The starting design is an antibody Fv directed at the rRNA maturation RNase YbeY from the Parcubacteria group. All structures and binding outcomes here are predicted, not measured.

Target sequence: MKVLVESLDARLDHLKPAVKKTAIKVAGFLKQKNVYLEVCLLPTRLMNKNVLSFPAPKGFPRPDIKGRWLGEIYLNPSYIKENGENLVFMLIHGFLHLLGYMHDKKSDRIKMQNKEKELLQFLRIKL

Starting design: VH: EVQLVESGGGLVQPGGSLRLSCAASGFTLSDYEMHWVRQAPGKGLEWVAYISVSDGSTYYADSVKGRFTISADTSKNTAYLQMNSLRAEDTAVYYCARDLNNWSDGLSLPFQLGYWGQGTLVTVSS VL: DIQMTQSPSSLSASVGDRVTITCRASQSFSFFFAWYQQKPGKAPKLLIYSGSNLQSGVPSRFSGSRSGTDFTLTISSLQPEDFATYYCQQLFSDTITFGQGTKVEIK

Folding the sequences together gives this model.
């Protein structure tokens, strides 16, 4: 697995190593092989939400990627903190969306929540 | 129908001031982010300023910081660009543009300038 | 300092040609990347937003691609109405940066 983590605000740079390490661990737990992920840390001015995920779009070639491009995750650490949320959880949530997990139906929501709990336990994160 | 109409352009001497207006219709200004973009004659596009109308946050290109002020009047559904200490290099057509971003509709990331006005010409010359 | 390099600055093409325009961005992320079309005397028009999404009313002959920080606009079969100047756009730091433009002219 390869993960690119970038920041659009210098005050968020210190989070990049932990986000990268967490994403690699999440991919390993989920048995994702030969995948490429891009994660962007950004301030509330650029995104007034906690997390957005964009699966790799069809018809958008990435000849620079040798593996399977999962897509992009956008995280707002300040928003997450201000709303009493957890950054690692939001990364997990975004990652599962890139893998096709949904929560618009109750049964889908339960499946995703169970996987989120498994990953939090694996990462030893208490909410 | 989304519409943006700029006004207030004209001829002004160096060191002078102008205020541009961008009258918006077909949407509520306070739900969106607004931009000013300029284009010097025969040249490319240059972003000038941004306002998040809901919280009043503003940002400026380095070339205009301290001289230009973007603002909005939600009661008139109008954005403004106050231009002070004008220079010859400020000569351009000035466009106002609405960001596609609308936090209430779930479209979530800014800097996609989906709707543009017709532009208003500012000429700074002696 | 160096923000974005758009190439070519101009090109001549015939109706039906495949046309490619490239921007080297300073940011690798597609979501803040956009393409605009501008005809003489008119305001710019958004073509592609967030790297790959066609704005409403934009024909499917327009498409994007990306290799690292190199973004490419492709017109698969040039039409008479596509003769215009094209601009790319990115977010760099806290500002919007446009490429210098590519003028597509009739050969």
């Amino acid at each position: 697995m390869k993960v690119l983590v970038e920041s659009l605000d210098a005050r968020l740079d210190h989070l990049k190593p932990a986000v990268k390490k967490t994403a690699i661990k999440v991919a390993g737990f989920l048995k994702q092989k030969n995948v490429y992920l891009e994660v962007c840390l950004l301030p509330t001015r650029l995104m007034n939400k906690n997390v957005l995920s964009f699966p790799a779009p069809k018809g958008f070639p990435r000849p620079d990627i040798k593996g399977r491009w999962l897509g992009e995750i956008y995280l707002n650490p300040s928003y997450i903190k201000e709303n009493g949320e957890n950054l690692v959880f939001m990364l997990i949530h975004g990652f599962l969306h890139l893998l096709g997990y949904m929560h618009d139906k109750k049964s889908d929501r339960i499946k995703m929540q169970n996987k989120e709990k498994e990953l939090l336990q694996f990462l030893r994160i208490k909410l | 129908e989304v519409q943006l109409v700029e006004s207030g352009g004209g001829l002004v001497q160096p060191g002078g001031s102008l205020r541009l207006s961008c009258a918006a219709s077909g949407f509520t200004l306070s739900d969106y982010e607004m931009h000013w973009v300029r284009q010097a004659p025969g040249k490319g596009l240059e972003w000038v300023a941004y306002i998040s109308v809901s919280d009043g946050s503003t940002y400026y290109a380095d070339s205009v910081k301290g001289r230009f002020t973007i603002s909005a009047d939600t009661s008139k559904n109008t954005a403004y660009l106050q231009m002070n200490s004008l220079r010859a290099e400020d000569t351009a057509v000035y466009y106002c543009a609405r960001d596609l971003n609308n936090w209430s509709d779930g479209l979530s990331l800014p800097f996609q300038l989906g709707y543009w006005g017709q532009g208003t010409l500012v000429t700074v010359s002696s | 300092d160096i923000q974005m390099t758009q190439s070519p600055s101009s090109l001549s093409a015939s109706v039906g040609d495949r046309v490619t325009i490239t921007c080297r961005a300073s940011q690798s992320f597609s979501f803040f990347f956009a393409w605009y079309q501008q005809k003489p005397g008119k305001a710019p028009k958004l073509l592609i937003y967030s790297g790959s999404n066609l704005q409403s009313g934009v024909p499917s002959r327009f498409s994007g691609s990306r290799s690292g920080t190199d973004f490419t606009l492709t017109i698969s079969s040039l039409q008479p109405e596509d003769f215009a100047t094209y601009y790319c756009q990115q977010l760099f730091s806290d500002t919007i940066t446009f490429g210098q433009g590519t003028k597509v002219e009739i050969k």

Residues are numbered sequentially along each chain. In CDR-L1, light-chain F29, F31 and F32 cover the target's strands around Y74. Light-chain framework residues 65 to 68 follow the target's F60 to D64 loop, with light-chain R66 forming salt bridges to target E38 and E72. CDR-H3 lies against target L46 to K49 and L52.

## Step 1: Two asparagines

The first step is heavy-chain G106->N + light-chain S28->N. The glycine backbone hydrogen-bonds to target K49, and the serine grazes target L4 and E38. We would expect binding on par with the starting design, which remains the baseline. Heavy-chain N106 rests against target K49, while light-chain N28 meets target L4 and hydrogen-bonds to E6. One hydrogen bond may simply offset the loss of another.

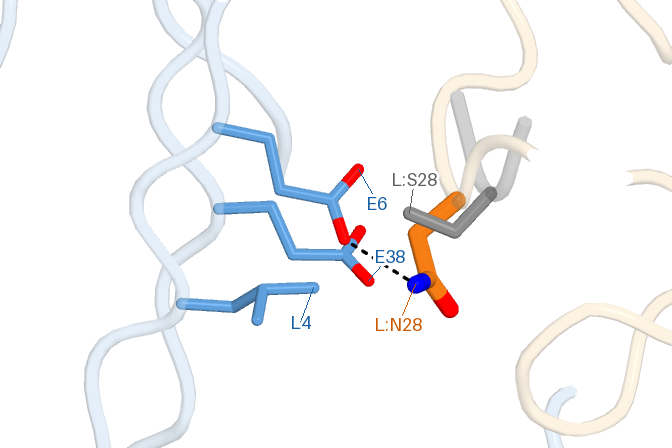
Light-chain S28->N near target L4, E6 and E38, with the old side chain gray, the new one orange and target residues blue. The close-ups each come from a single predicted structure, whose polar contacts are dashed; only those that persist from model to model count as bonds in the text.

## Step 2: Light-chain 29 and 94

In light-chain F29->M + D94->E, the original ring contacts target L4, E6, E38, V39, C40 and Y74, and the aspartate brushes target R45. The pair is predicted to weaken binding greatly and is dropped. No reliable pose emerges. Loss of the ring is a likely cause, though neither mutation is isolated.

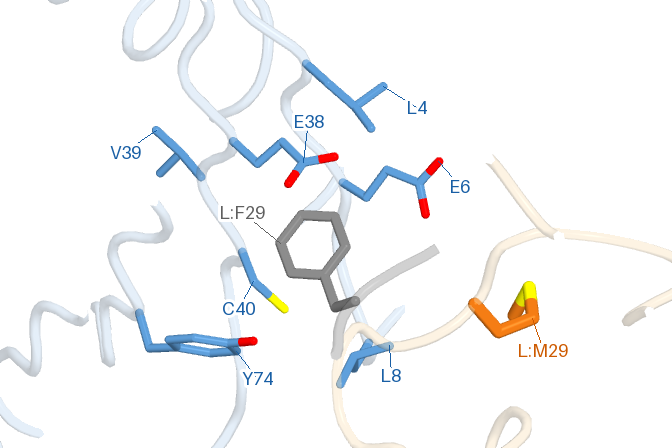
Light-chain F29->M, overlaid on the earlier pose, near target E6, V39, C40 and Y74.

## Step 3: Arginine at light-chain 31

Light-chain F31->R replaces a residue that lies against target F54 and Y74 and bonds to the latter through its backbone. The modelled interface is more stable, and this variant becomes the baseline. Arginine keeps both aromatic contacts and forms a salt bridge with target E72, which loses its bonds to light-chain S30 and R66. Its long, positively charged side chain appears to suit a site where rings adjoin an acid.

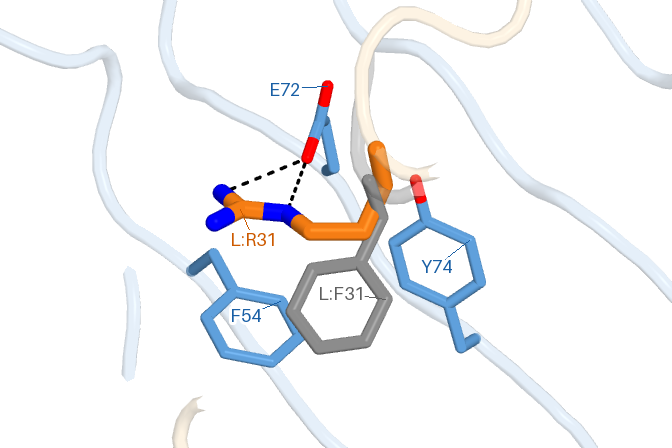
Light-chain F31->R with target F54, E72 and Y74.

## Step 4: Heavy-chain 111 and light-chain 93

Next is heavy-chain F111->V + light-chain S93->L. The phenylalanine rests on target L46, and the serine lightly touches target L8 and R45. The change sharply decreases predicted affinity and is not kept. The binder cannot be placed with confidence, so contacts cannot show which mutation is responsible.

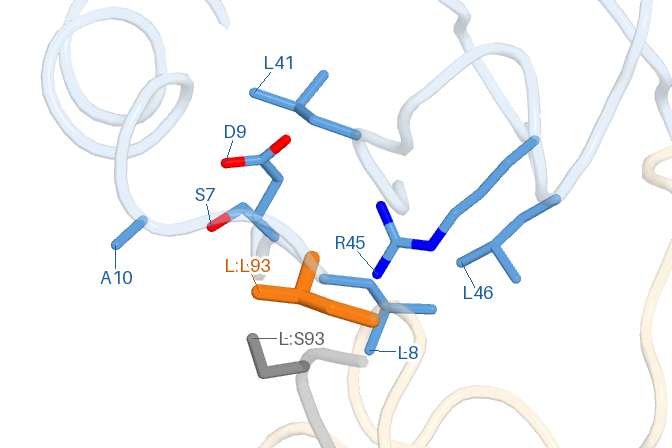
Light-chain S93->L, overlaid on the earlier pose, near target L8, D9, A10 and R45.

## Step 5: Asparagine at light-chain 31

Light-chain R31->N replaces the arginine that spans target F54, Y74 and E72. The computed complex is much weaker, and arginine stays. There is no dependable pose, but a short, neutral amide probably cannot serve both the rings and the acid.

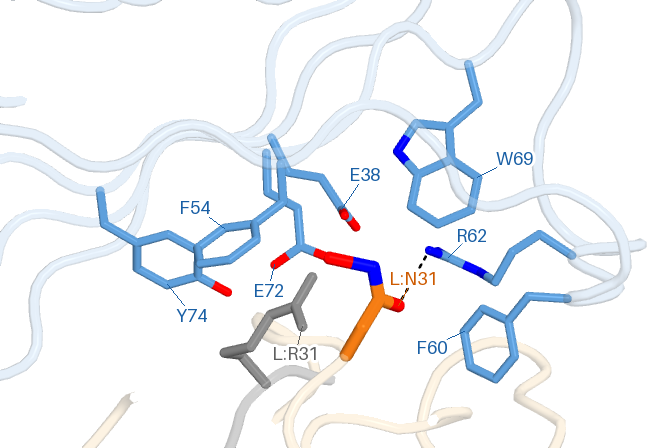
Light-chain R31->N amid target F54, F60, E72 and Y74.

## Step 6: Valine at light-chain 29

Light-chain F29->V alters the ring that now sits on target E6, V39 and C40. Introduced into the baseline, it produces a predicted loss in binding and is discarded. Valine contacts target L8 instead, and light-chain S30 leaves target F60. New contacts from light-chain S28 and S93 do not compensate, suggesting that valine is too small to cover the strands.

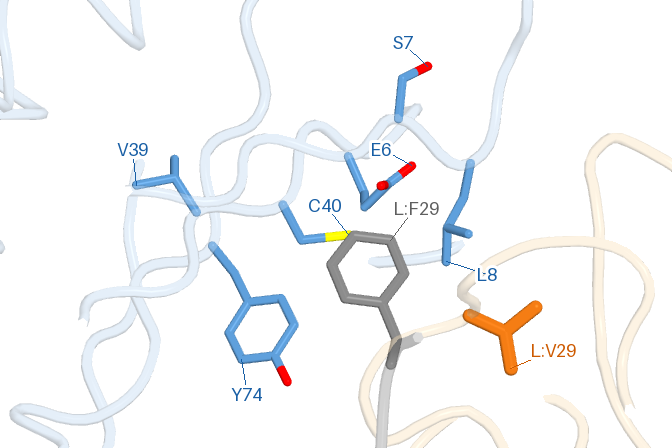
Light-chain F29->V with target E6, L8, V39 and C40.

## Step 7: Lysine at light-chain 31

Light-chain R31->K preserves the charge of the residue contacting target F54, Y74 and E72. We would expect weaker binding, so the baseline stands. Lysine still meets both rings but forms no salt bridge, and target E72 returns to light-chain S30 and R66. Arginine's flat guanidinium group seems to offer a geometry that charge alone does not.

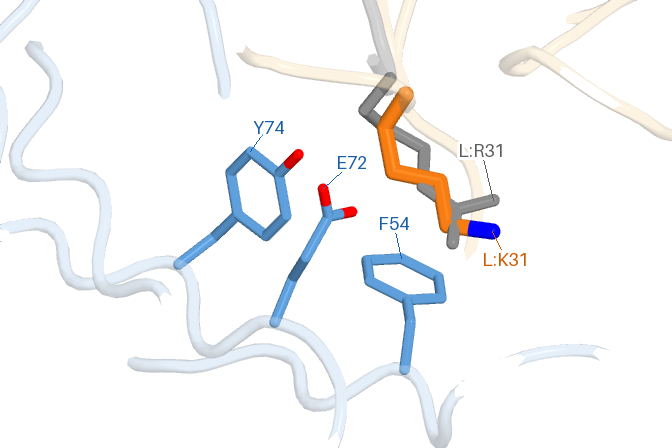
Light-chain R31->K with target F54, E72 and Y74.

## Step 8: Serine at light-chain 31

Light-chain R31->S shortens the side chain touching those same target residues. It is predicted to weaken binding and is set aside. Serine contacts and hydrogen-bonds to target Y74 but misses F54 and E72. Those losses probably outweigh added packing by heavy-chain L109 and light-chain Q27.

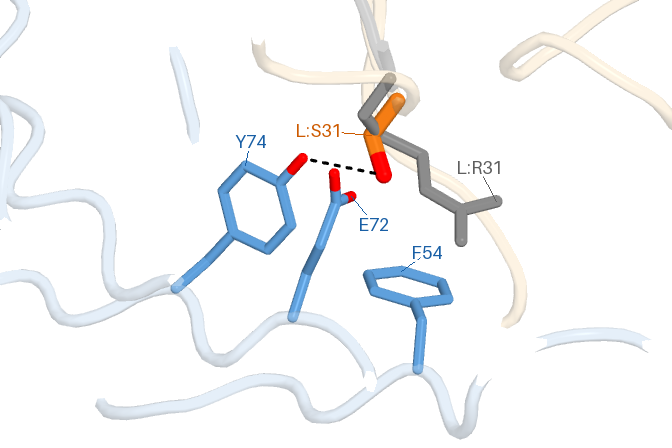
Light-chain R31->S with target F54, E72 and Y74.

## Step 9: Heavy-chain 106 and 109

In heavy-chain G106->R + L109->S, the original glycine skims target K49 and L52, and the leucine rests on target Y74. The modelled interface is about as stable as before, and the baseline is unchanged. Neither new residue holds a lasting contact. Compensation may come from heavy-chain Y50 bonding to target R45 and from light-chain Q27 and F92 settling on target L8.

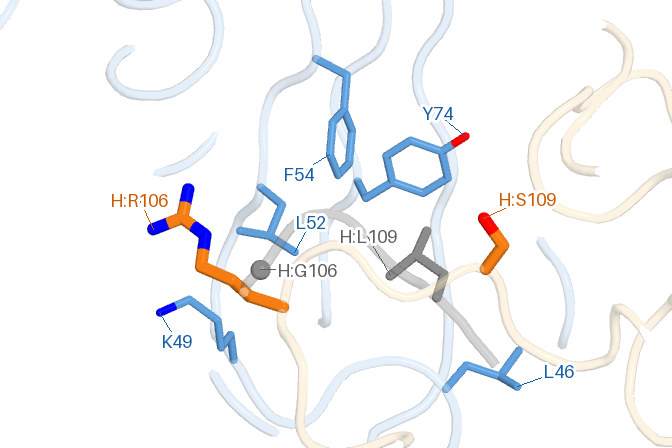
Heavy-chain G106->R + L109->S near target K49, L52 and Y74.

## Step 10: Light-chain 93 and 94

Light-chain S93->I + D94->Y changes two residues that graze target R45, with the serine also near target L8. Predicted affinity falls steeply, and the pair is dropped. Isoleucine only brushes target L8, while tyrosine lies on target R45 and hydrogen-bonds to D9. These contacts do not explain the loss.

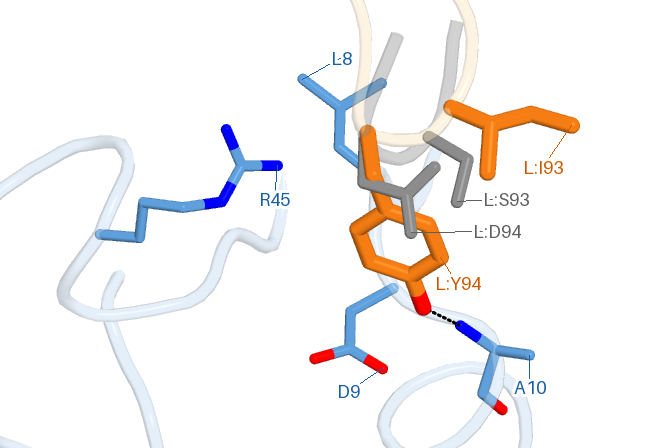
Light-chain S93->I + D94->Y with target L8, D9, A10 and R45.

## Step 11: Light-chain 28 and 29

Light-chain S28->A + F29->E replaces a serine that skims target L4 and E38 and the ring on target E6, V39 and C40. The computed complex is weaker, and the baseline holds. Alanine makes no persistent contact. Glutamate touches target E6, L8 and C40, but its charge lies near those of target E6 and E72. Repulsion is a plausible cause, although the mutations are not separated.

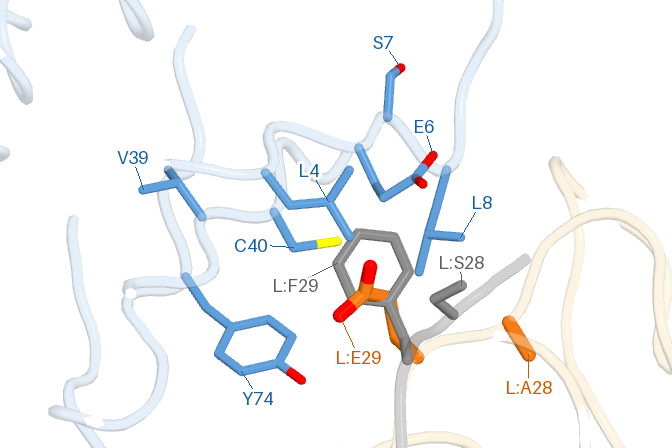
Light-chain S28->A + F29->E near target L4, E6, L8 and C40.

## Step 12: Heavy-chain 105 and light-chain 93

In heavy-chain D105->Q + light-chain S93->R, the aspartate has no stable partner on the target, and the serine grazes target L8 and R45. The pair produces a predicted gain in binding and is carried forward. Glutamine also lacks a steady contact, whereas arginine reaches target A10 and forms a salt bridge with D13. That link to the helix is the likelier explanation, but either mutation could contribute.

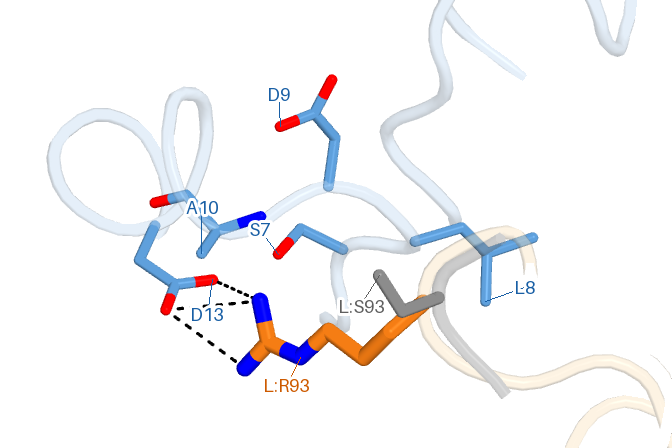
Light-chain S93->R with target L8, D9, A10 and D13.

## Step 13: Serine at heavy-chain 110

Heavy-chain P110->S replaces a proline in marginal contact with target L46. We would expect binding comparable to the baseline's, and proline is retained. Serine brushes target R45. Heavy-chain L107 and S108 and light-chain S28 gain contacts while heavy-chain F111 leaves target L46, apparently an even trade.

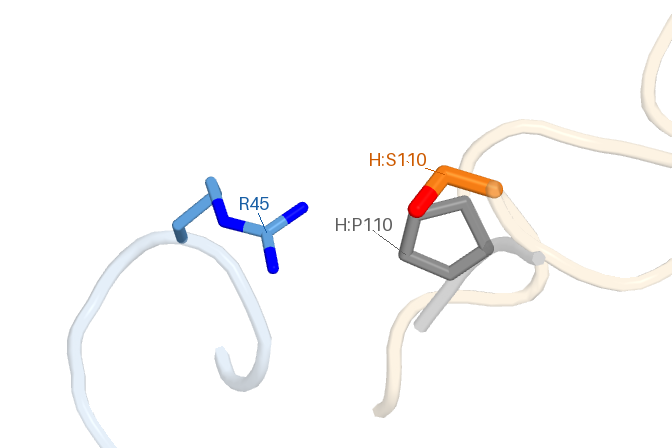
Heavy-chain P110->S near target R45, with the previous binder overlaid on the new pose.

## Step 14: Arginine at light-chain 91

Light-chain L91->R changes a leucine that sits against target L46. It is predicted to weaken binding severely and is rejected. The pose shifts, placing arginine on target F60 near the like-charged R62, and light-chain F32 and S67 lose target Y74 and P63, respectively. The original nonpolar contact probably cannot accommodate a long, charged side chain.

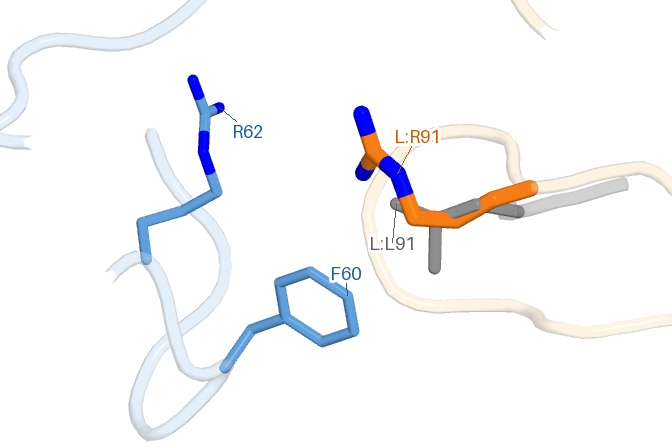
Light-chain L91->R near target F60 and R62, with the previous binder overlaid on the new pose.

## Step 15: Alanine at heavy-chain 99

Heavy-chain D99->A replaces an aspartate with no consistent target contact. The modelled interface is more stable, and the mutation joins the baseline. Alanine does not engage the target either. Elsewhere, heavy-chain L107 gains target Y74, heavy-chain S108 replaces F111 on target L46, and light-chain S28 bonds to target E6, while light-chain S67 leaves target P63. Removing the charge may let CDR-H3 settle differently, but similar contacts bring no gain in step 13, so they are an incomplete explanation.

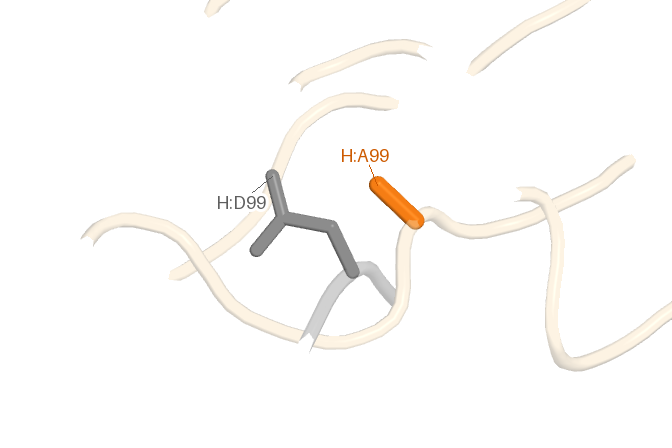
Heavy-chain D99->A, with no target residue near enough to draw.

## Step 16: Isoleucine at heavy-chain 106

Heavy-chain G106->I alters a glycine whose backbone now hydrogen-bonds to that of target N48. Predicted affinity decreases sharply, and glycine stays. Isoleucine only grazes target L52, heavy-chain Q105 loses target F54, and heavy-chain L107 loses target L52 and Y74. Asparagine and arginine are tolerated here in earlier paired mutations, so the cost may reflect isoleucine's branching near the backbone or the loop's new seating.

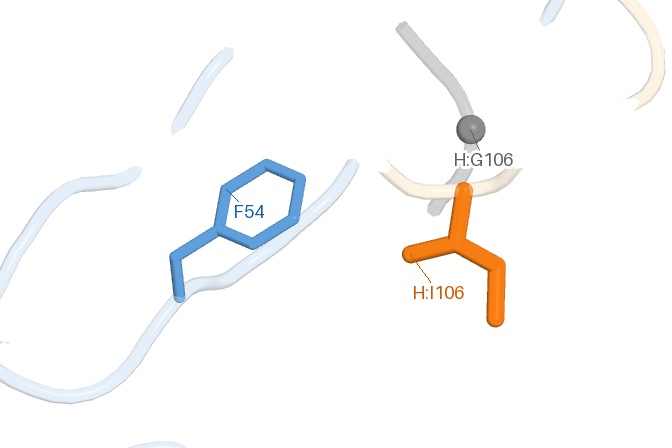
Heavy-chain G106->I near target F54, with the previous binder overlaid on the new pose.

## Step 17: Tyrosine at light-chain 31

Light-chain R31->Y replaces the arginine that lies on target F54 and Y74, pairs with E72 and now also hydrogen-bonds to Y74. The computed complex is far weaker, and the baseline stands. Tyrosine scarcely reaches target Y74, and light-chain Q27 loses target L8, although light-chain S67 regains target P63. The rigid, uncharged ring seems unable to reproduce arginine's interactions.

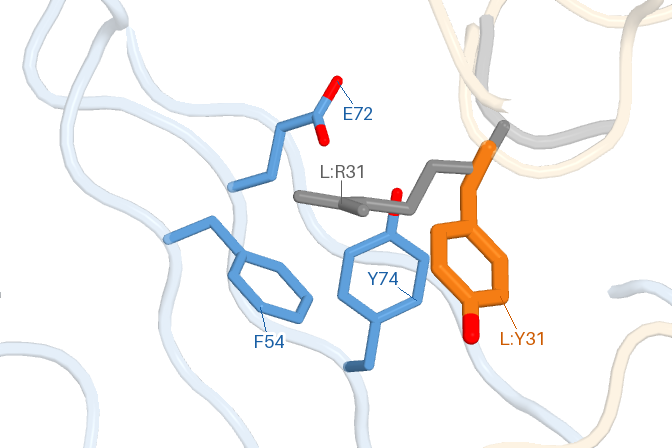
Light-chain R31->Y with target F54, E72 and Y74.

## The final design and the target's preferences

The best design carries heavy-chain D99->A + D105->Q and light-chain F31->R + S93->R. It is predicted to bind far better than the start, with a confidently modelled interface.

Final design: VH: EVQLVESGGGLVQPGGSLRLSCAASGFTLSDYEMHWVRQAPGKGLEWVAYISVSDGSTYYADSVKGRFTISADTSKNTAYLQMNSLRAEDTAVYYCARALNNWSQGLSLPFQLGYWGQGTLVTVSS VL: DIQMTQSPSSLSASVGDRVTITCRASQSFSRFFAWYQQKPGKAPKLLIYSGSNLQSGVPSRFSGSRSGTDFTLTISSLQPEDFATYYCQQLFRDTITFGQGTKVEIK

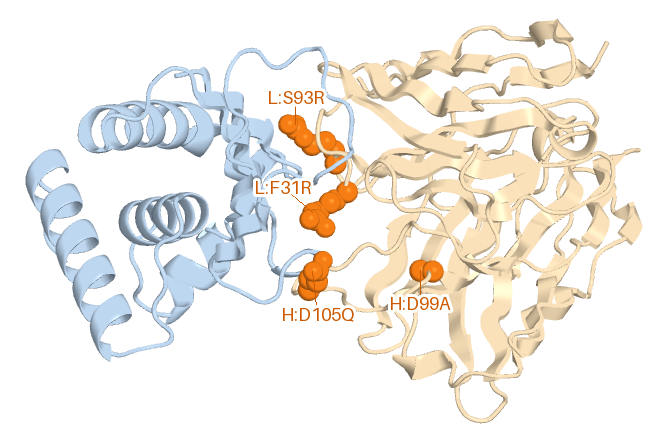
The final complex, with the target pale blue, the binder pale orange and side chains that differ from the start as orange spheres.

The predictions favor a light chain that covers the target's strands and pairs with nearby acids. Light-chain 31 does best as arginine, joining target F54, Y74 and E72, and light-chain 29 as phenylalanine over target E6, V39 and C40. Leucine suits light-chain 91, against target L46. Arginine at light-chain 93 reaches target D13, though its support comes from a paired mutation.

In the heavy chain, the predictions favor alanine over aspartate at 99 and glycine at 106, where the backbone meets target N48. Around that glycine, heavy-chain W103, Q105 and L107 cover target L46 to N48, L52, F54 and Y74.

They disfavor lysine, tyrosine or short polar residues at light-chain 31, valine at light-chain 29, arginine at light-chain 91 and isoleucine at heavy-chain 106. Less directly, paired mutations argue against methionine or glutamate at light-chain 29 and branched hydrophobic residues at light-chain 93.